Student: How does a binder hold a long, greasy stretch of helices bordered by charged side chains and ending in an exposed strand? That is the problem posed by this WXG100 family type VII secretion target from Nocardia.

The target sequence is: MSAERRIEVDTTRLRGAAAKMEEVGKKTEDIMATLRNNLQAKGFPFGTDDYGDKFTQGDKGYTKSAENLLTGGDNMTDSAKKFSKGMNGAADKMDNMDSGNS

The starting minibinder is: MSDDRDLKELRRIYRALVDLMADGLPPDNEDDQEPRAAKIRRALKRVARRATPRLQILAAILFAMLDMFELQAEVQEALEEAEEAIEERDE

Co-folded model of the target and the binder:
């Protein structure tokens, strides 16, 4: 490989970052599954009573707050998995380019 | 109702969580003090153990919010690691 100035990719570190991001995706997915199970199994005990409204959004209650959290968690799960796939893909491309050039 | 004390504590925990989310995780966690997130989680665990089922679902939402906030820091760390893996060698 030339010692000329150019961008270098440490593919071991990049794959390590991808692994961390994949773990985030799995953790997020588990958090959302646990939340869904709690919401479904226990019902929505506050319904229209004061505790839900006072705590989350005044008169909106838990349903809207829980739906927003589930949507945000699903979006984070998807994003983390996409980042991980992209990082591994970039590392694969760099390894293939080095193999082909070396 | 027997819920009033626990609801007050859950409100306090929610406020602490919102403040933490606004301040962000400290970049330096080597000080002697317990991290704010850990303090919040312990208080939440304590209330959740004694709370009625009605309040336990609120606690579950707060647990998920805290977990998601802490995972944001892990996302940032992973993105920074990826950025550092791509170095320009022109100096």
């Amino acid at each position: 490989m030339s010692a000329e100035r150019r961008i270098e990719v440490d593919t071991t570190r990049l794959r390590g970052a991808a692994a961390k991001m994949e773990e985030v995706g799995k953790k997020t997915e588990d958090i959302m599954a646990t939340l869904r199970n709690n919401l479904q199994a226990k019902g929505f005990p506050f319904g229209t009573d004061d505790y839900g409204d006072k705590f989350t959004q005044g008169d909106k209650g838990y349903t809207k707050s829980a739906e927003n959290l589930l949507t945000g968690g699903d979006n984070m799960t998807d994003s983390a998995k996409k980042f991980s796939k992209g990082m591994n893909g970039a590392a694969d491309k760099m390894d293939n380019m080095d193999s082909g050039n070396s | 109702m027997s819920d009033d004390r626990d609801l007050k504590e859950l409100r306090r925990i929610y406020r602490a969580l919102v403040d933490l989310m606004a301040d962000g995780l400290p970049p330096d966690n080597e000080d002697d003090q317990e991290p704010r997130a850990a303090k919040i989680r312990r208080a939440l665990k304590r209330v959740a153990r004694r709370a009625t089922p009605r309040l336990q679902i609120l606690a579950a939402i707060l647990f998920a919010m805290l977990d998601m906030f802490e995972l944001q820091a892990e996302v940032q760390e992973a993105l920074e690691e990826a950025e550092e893996a791509i170095e320009e060698r022109d100096e």

Tutor: The binder lays its third helix along the target's helices, then pairs a short strand with the target's strand. Every structure and binding outcome here is a computer prediction, with nothing measured. Each trial is compared with the reference, the best design so far.

Student: Does L7→F + L58→Y improve the binder's affinity?

Tutor: No, predicted affinity is steady, and the reference stays. In the first helix, F7 keeps leucine's contacts with target Y51 and F55 and adds K54. In the third, Y58 keeps target F55 but trades Y62 for Y51 and a hydrogen bond to the G52 backbone. This aromatic patch seems to accept the larger rings without rewarding them.

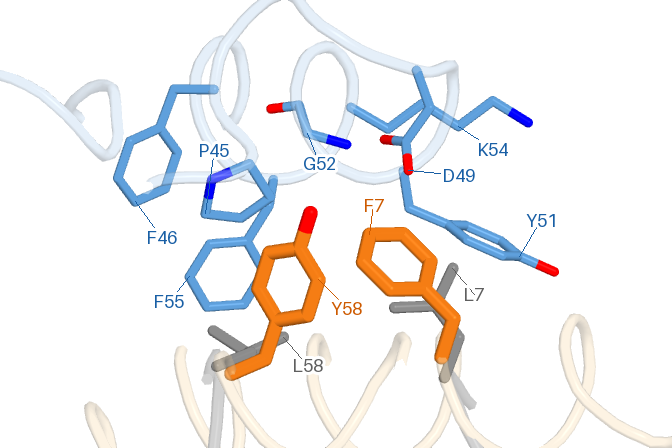
L7→F + L58→Y near target Y51, G52, K54 and F55, with old side chains gray, new ones orange and target residues blue. Only one of the repeated predictions is pictured each time, with dashes for its possible hydrogen bonds; the discussion ignores those that don't recur across predictions.

Student: Should A85→G be considered a gain-of-binding variant?

Tutor: No, it is predicted to lose binding. At the end of the third helix, alanine rests against target D10, R13 and L14. Glycine keeps the backbone hydrogen bond to D10 but loses that packing, and binder E81's salt bridge to target R13 also goes. The methyl group probably fills a small recess and steadies the helix.

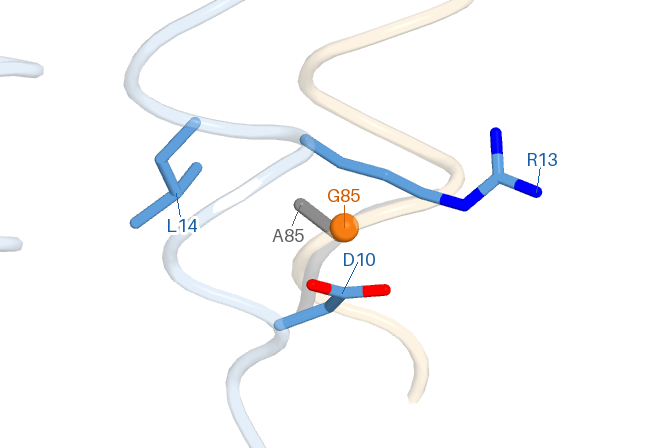
A85→G beside target D10, R13 and L14.

Student: What happens to binding with L71→Q?

Tutor: It likely goes up, and this becomes the reference. Midway along the third helix, leucine contacts target K27, T28 and I31; glutamine keeps the first two. Binder E74 switches its salt bridge from target K27 to K20, which binder E77 and A78 also reach. A polar amide may suit this lysine and threonine edge better, though the nearby rearrangement could matter too.

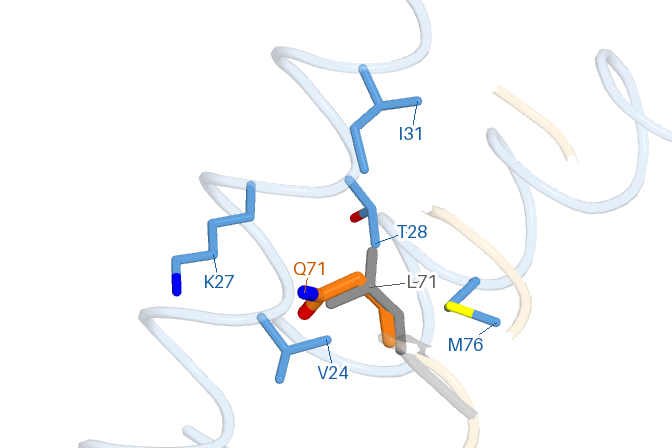
L71→Q with target K27, T28 and I31.

Student: Would you estimate that L79→V improves, impairs or maintains binding?

Tutor: It likely impairs it severely. Further along that helix, leucine reaches target M21 and F83, whereas valine only grazes M21. Being hydrophobic is apparently not enough: the shorter side chain probably leaves a gap, and its branching near the backbone is less favorable in a helix.

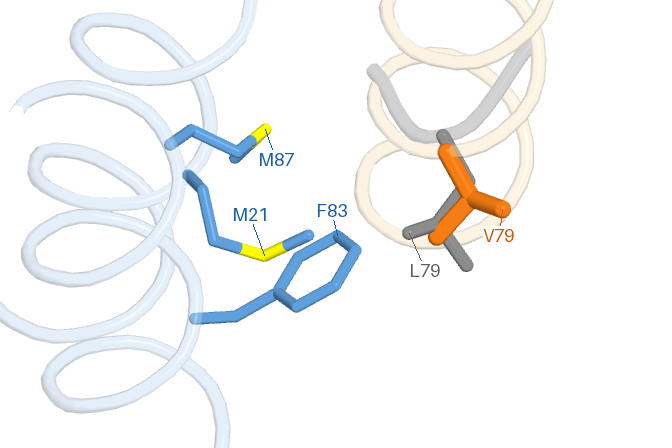
L79→V facing target M21, F83 and M87.

Student: Can you tell me whether A82→N + I86→V improves affinity?

Tutor: No, predicted affinity drops sharply. Binder A82, in the helix, sits against target M87, and binder I86, in the strand, against target V9. The variant has no reliable placement, so its contacts are unknown. An amide in a greasy spot or a shortened strand side chain could each hurt, and this trial cannot separate them.

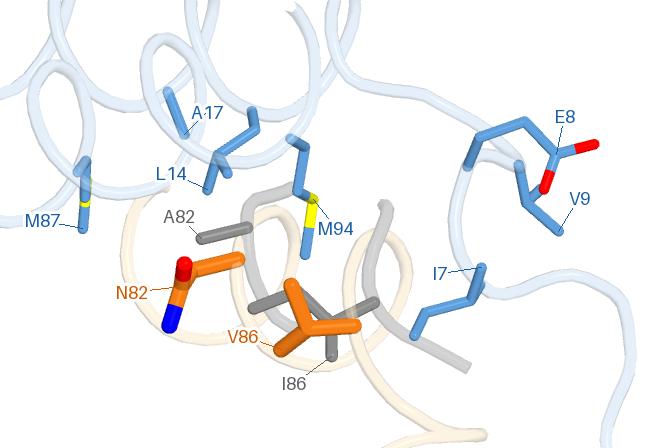
A82→N + I86→V near target V9, L14, A17 and M87.

Student: Is A85→Q a gain-of-binding variant?

Tutor: No, it loses heavily in the prediction, and no trustworthy bound arrangement emerges. Alanine lies against target R13 and L14 while its backbone bonds to D10. With the chains that close, glutamine probably lacks room.

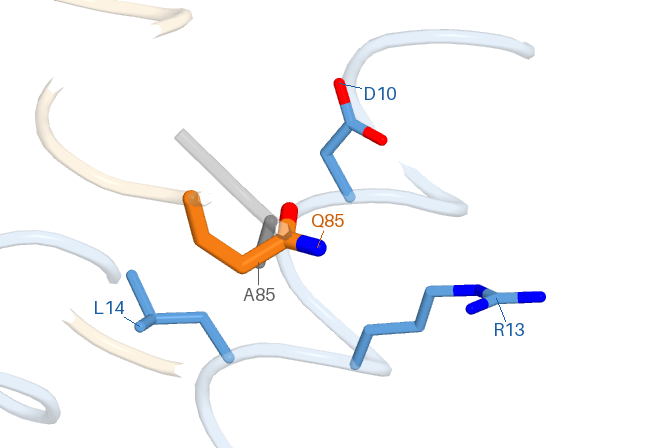
A85→Q next to target D10, R13 and L14.

Student: How does binding respond to A85→W?

Tutor: It likely falls a long way, again without a dependable placement. Tryptophan's rings presumably cannot fit where alanine meets target R13 and L14. Together, the three substitutions suggest that this position wants a side chain, but a very small one.

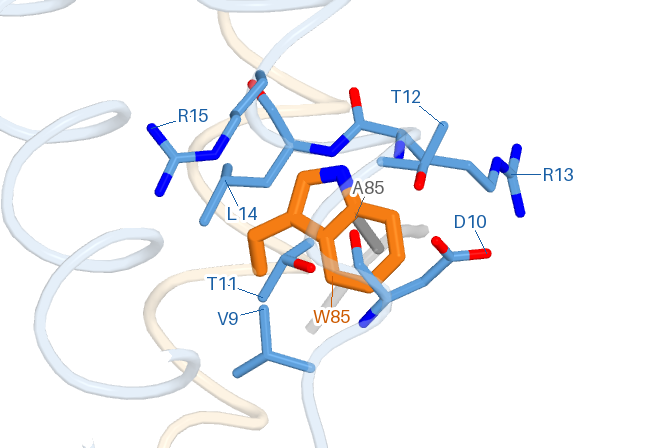
A85→W laid onto the earlier design's pose, near target D10, R13 and L14.

Student: What is your estimate for E81→D + E91→D?

Tutor: It likely maintains binding, so neither change is kept. In the helix, E81 bridges to target R13 and contacts A17; the shorter D81 pairs with target K20 instead, while binder E74 loses that partner. At the binder's tail, residue 91 only brushes the target either way. These charge pairings look interchangeable.

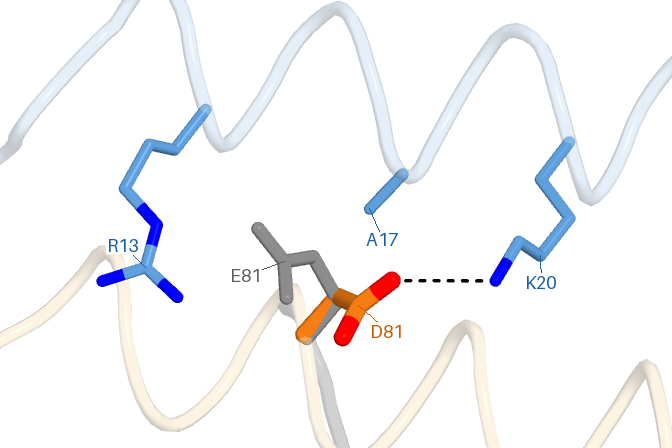
E81→D with target R13, A17 and K20.

Student: Does M68→N raise affinity?

Tutor: No, computed affinity plunges. From the middle of the third helix, methionine nestles among target T28, I31, M32, L69 and M76. The variant's position is uncertain, but short, polar asparagine would probably leave that largely hydrophobic pocket unfilled.

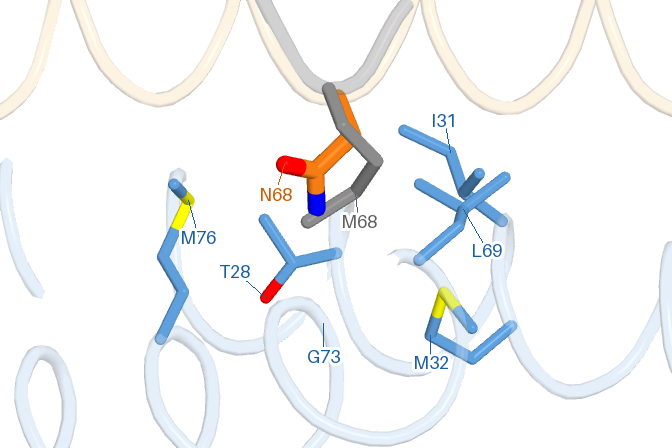
M68→N laid onto the earlier design's pose, among target T28, I31, M32, L69 and M76.

Student: Would M68→R count as a gain of binding?

Tutor: No, the predicted loss is large, and this variant cannot be placed with confidence either. Arginine has length, but would bring a charge into methionine's spot beside target I31, M32 and M76. Both results suggest that the pocket needs nonpolar bulk.

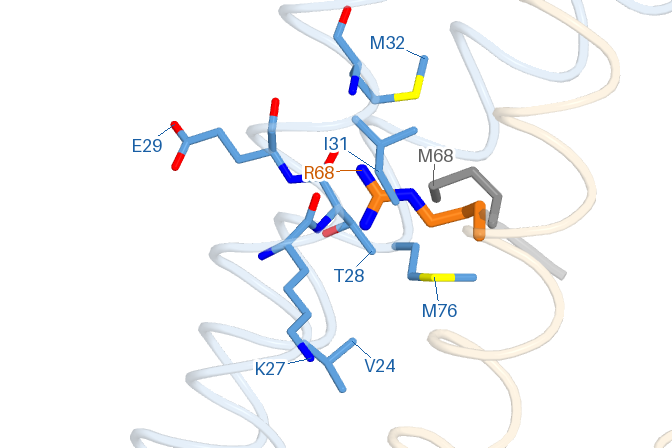
M68→R laid onto the earlier design's pose, near target T28, I31, M32 and M76.

Student: What becomes of binding with R89→E?

Tutor: It likely stays put, and so does the reference. On the binder's strand, arginine forms a salt bridge with target E8; glutamate gives that up and lies against target R6. With both charges on offer in the target's strand, either sign seems acceptable.

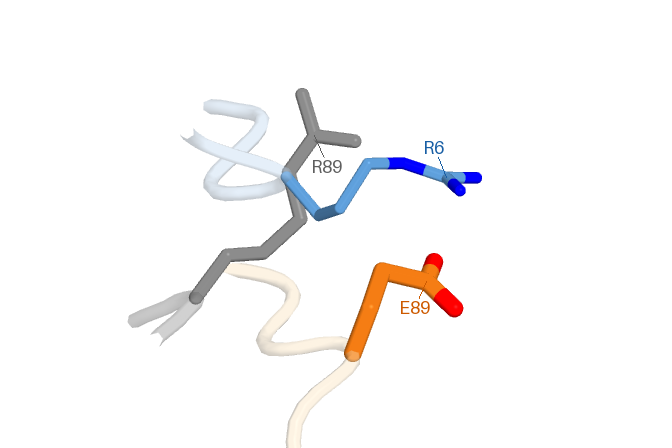
R89→E beside target R6, with the old binder laid onto the new pose.

Student: Would Q72→I improve, impair or maintain binding?

Tutor: It likely impairs it. At this third-helix position, both glutamine and isoleucine contact target M76, so the contacts do not explain the loss. Isoleucine's branched shape may fit less well, even against a hydrophobic partner.

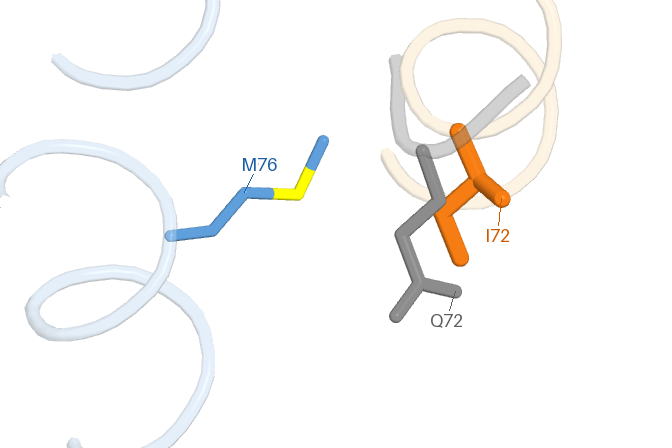
Q72→I against target M76.

Student: Is affinity improved by L55→F + E88→F?

Tutor: No, modelled affinity is steady, and neither change is kept. Binder residue 55, in the third helix, has no consistent target contact before or after. In the strand, E88 has none either, and F88 merely skims target R5, R6 and I7. Neither ring appears to find a pocket.

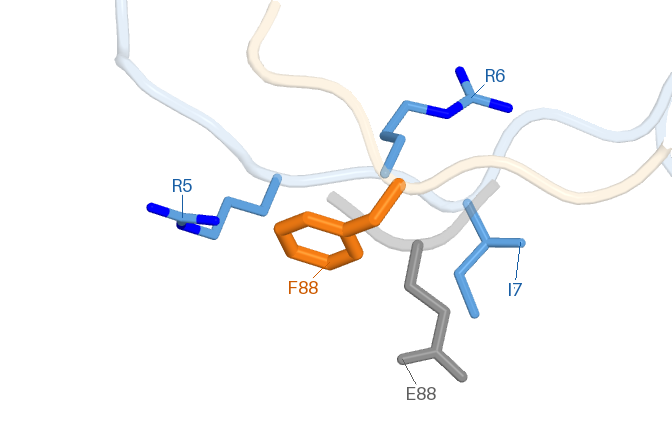
E88→F near target R5, R6 and I7.

Student: Should Y14→E + E74→N be considered a gain-of-binding variant?

Tutor: Yes, it is predicted to gain binding and becomes the reference. In the first helix, Y14's hydrogen bond and packing with target S65 disappear. In the third, E74's salt bridge to target K20 gives way to light contact with K20 and V24. Binder L55 now meets target F55, while binder E91 nears the like-charged target E8. These mostly weaker contacts do not explain the gain, and neither change can be credited alone.

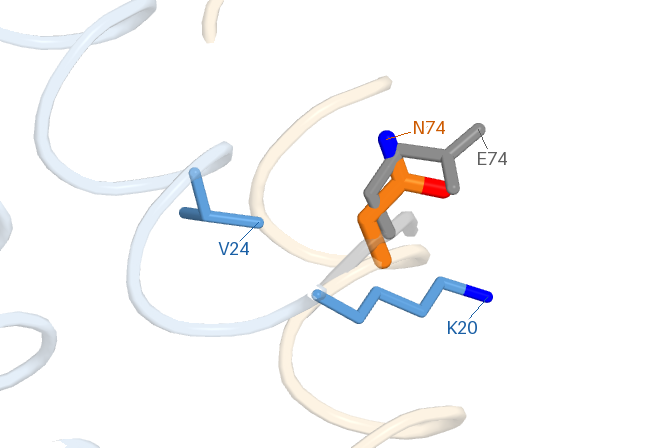
E74→N with target K20 and V24.

Student: What does I57→E do to binding?

Tutor: It likely goes down steeply. Early in the third helix, isoleucine lies against target K42 and F44. Glutamate loses both, forms no salt bridge with the lysine and only brushes target P45. What matters here is probably nonpolar contact with the ring and the lysine's carbon chain.

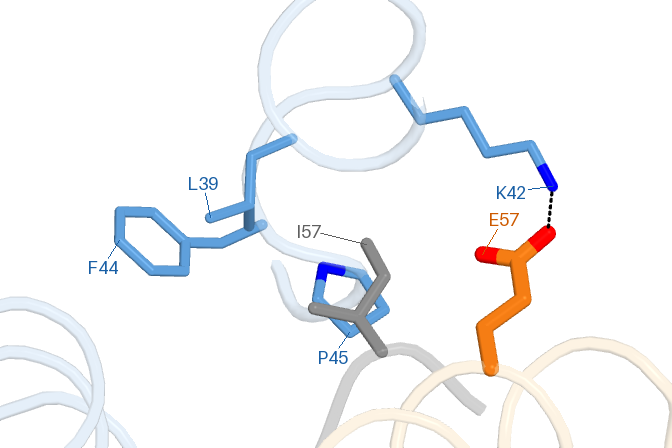
I57→E near target L39, K42, F44 and P45.

Student: How would you estimate the effect of I61→A?

Tutor: It likely impairs binding. One helical turn further on, isoleucine contacts target Y62 and A66, while alanine makes only faint contact with target L35 and L69. Removing that bulk probably leaves a hollow between the helices.

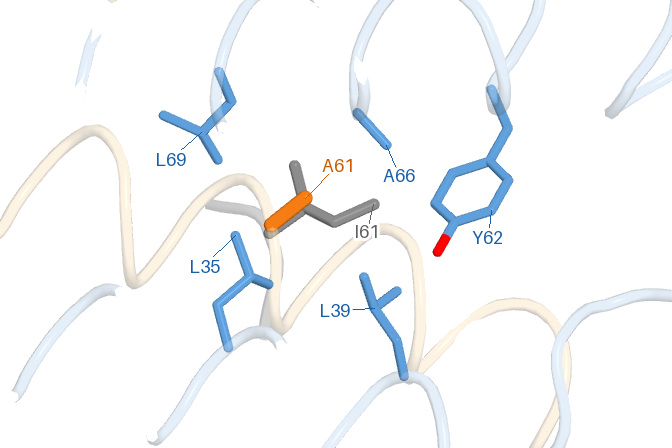
I61→A among target L35, Y62, A66 and L69.

Student: Can you tell me whether M65→D improves affinity?

Tutor: Yes, predicted affinity improves, making this the reference. In the third helix, methionine rests on target L69, which aspartate scarcely reaches. The like-charge approach of binder E91 to target E8 also disappears, but that is far along the interface, and the local contacts offer no clear explanation. This position may be exposed enough to accept a charge.

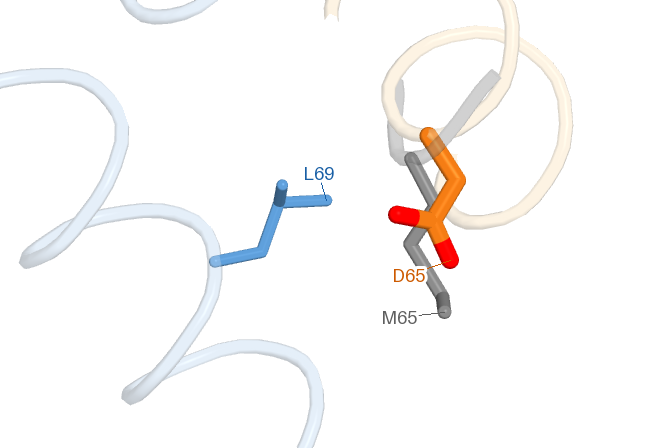
M65→D beside target L69.

Student: Which design is best overall, and what does this target want?

Tutor: The best carries Y14→E + M65→D + L71→Q + E74→N. It is predicted to bind far better than the start, with a confidently modelled interface.

Its sequence is: MSDDRDLKELRRIERALVDLMADGLPPDNEDDQEPRAAKIRRALKRVARRATPRLQILAAILFADLDMFEQQANVQEALEEAEEAIEERDE

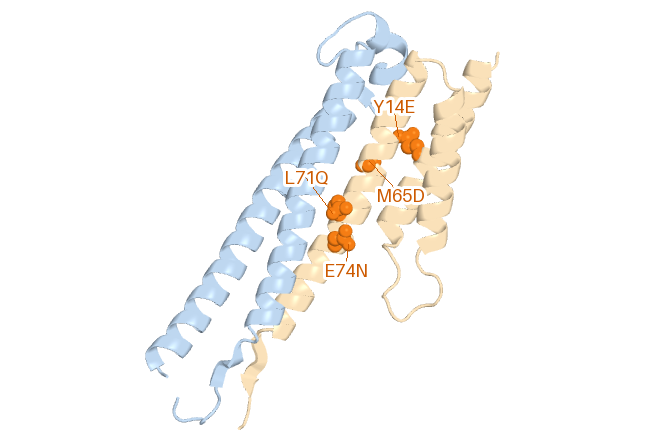
The final complex, with the target pale blue, the binder pale orange and side chains that differ from the start as orange spheres.

Tutor: The predictions favor sizeable nonpolar side chains along the binder's third helix: I57 against target K42, I61 against A66, M68 in the pocket around M32 and M76, and L79 reaching M21 and F83. They favor alanine at binder 85, leading into a strand whose backbone pairs with target E8 and R6. Binder A82 and I86 are worth keeping, though they were only changed together.

Polar residues are favored at binder 65 and 71, and glutamine over isoleucine at 72. Individual salt bridges at the edges appear negotiable, and the added aromatic rings bring no predicted benefit. Avoid shortening the nonpolar anchors, putting charge at binder 57 or 68, and either crowding or emptying position 85.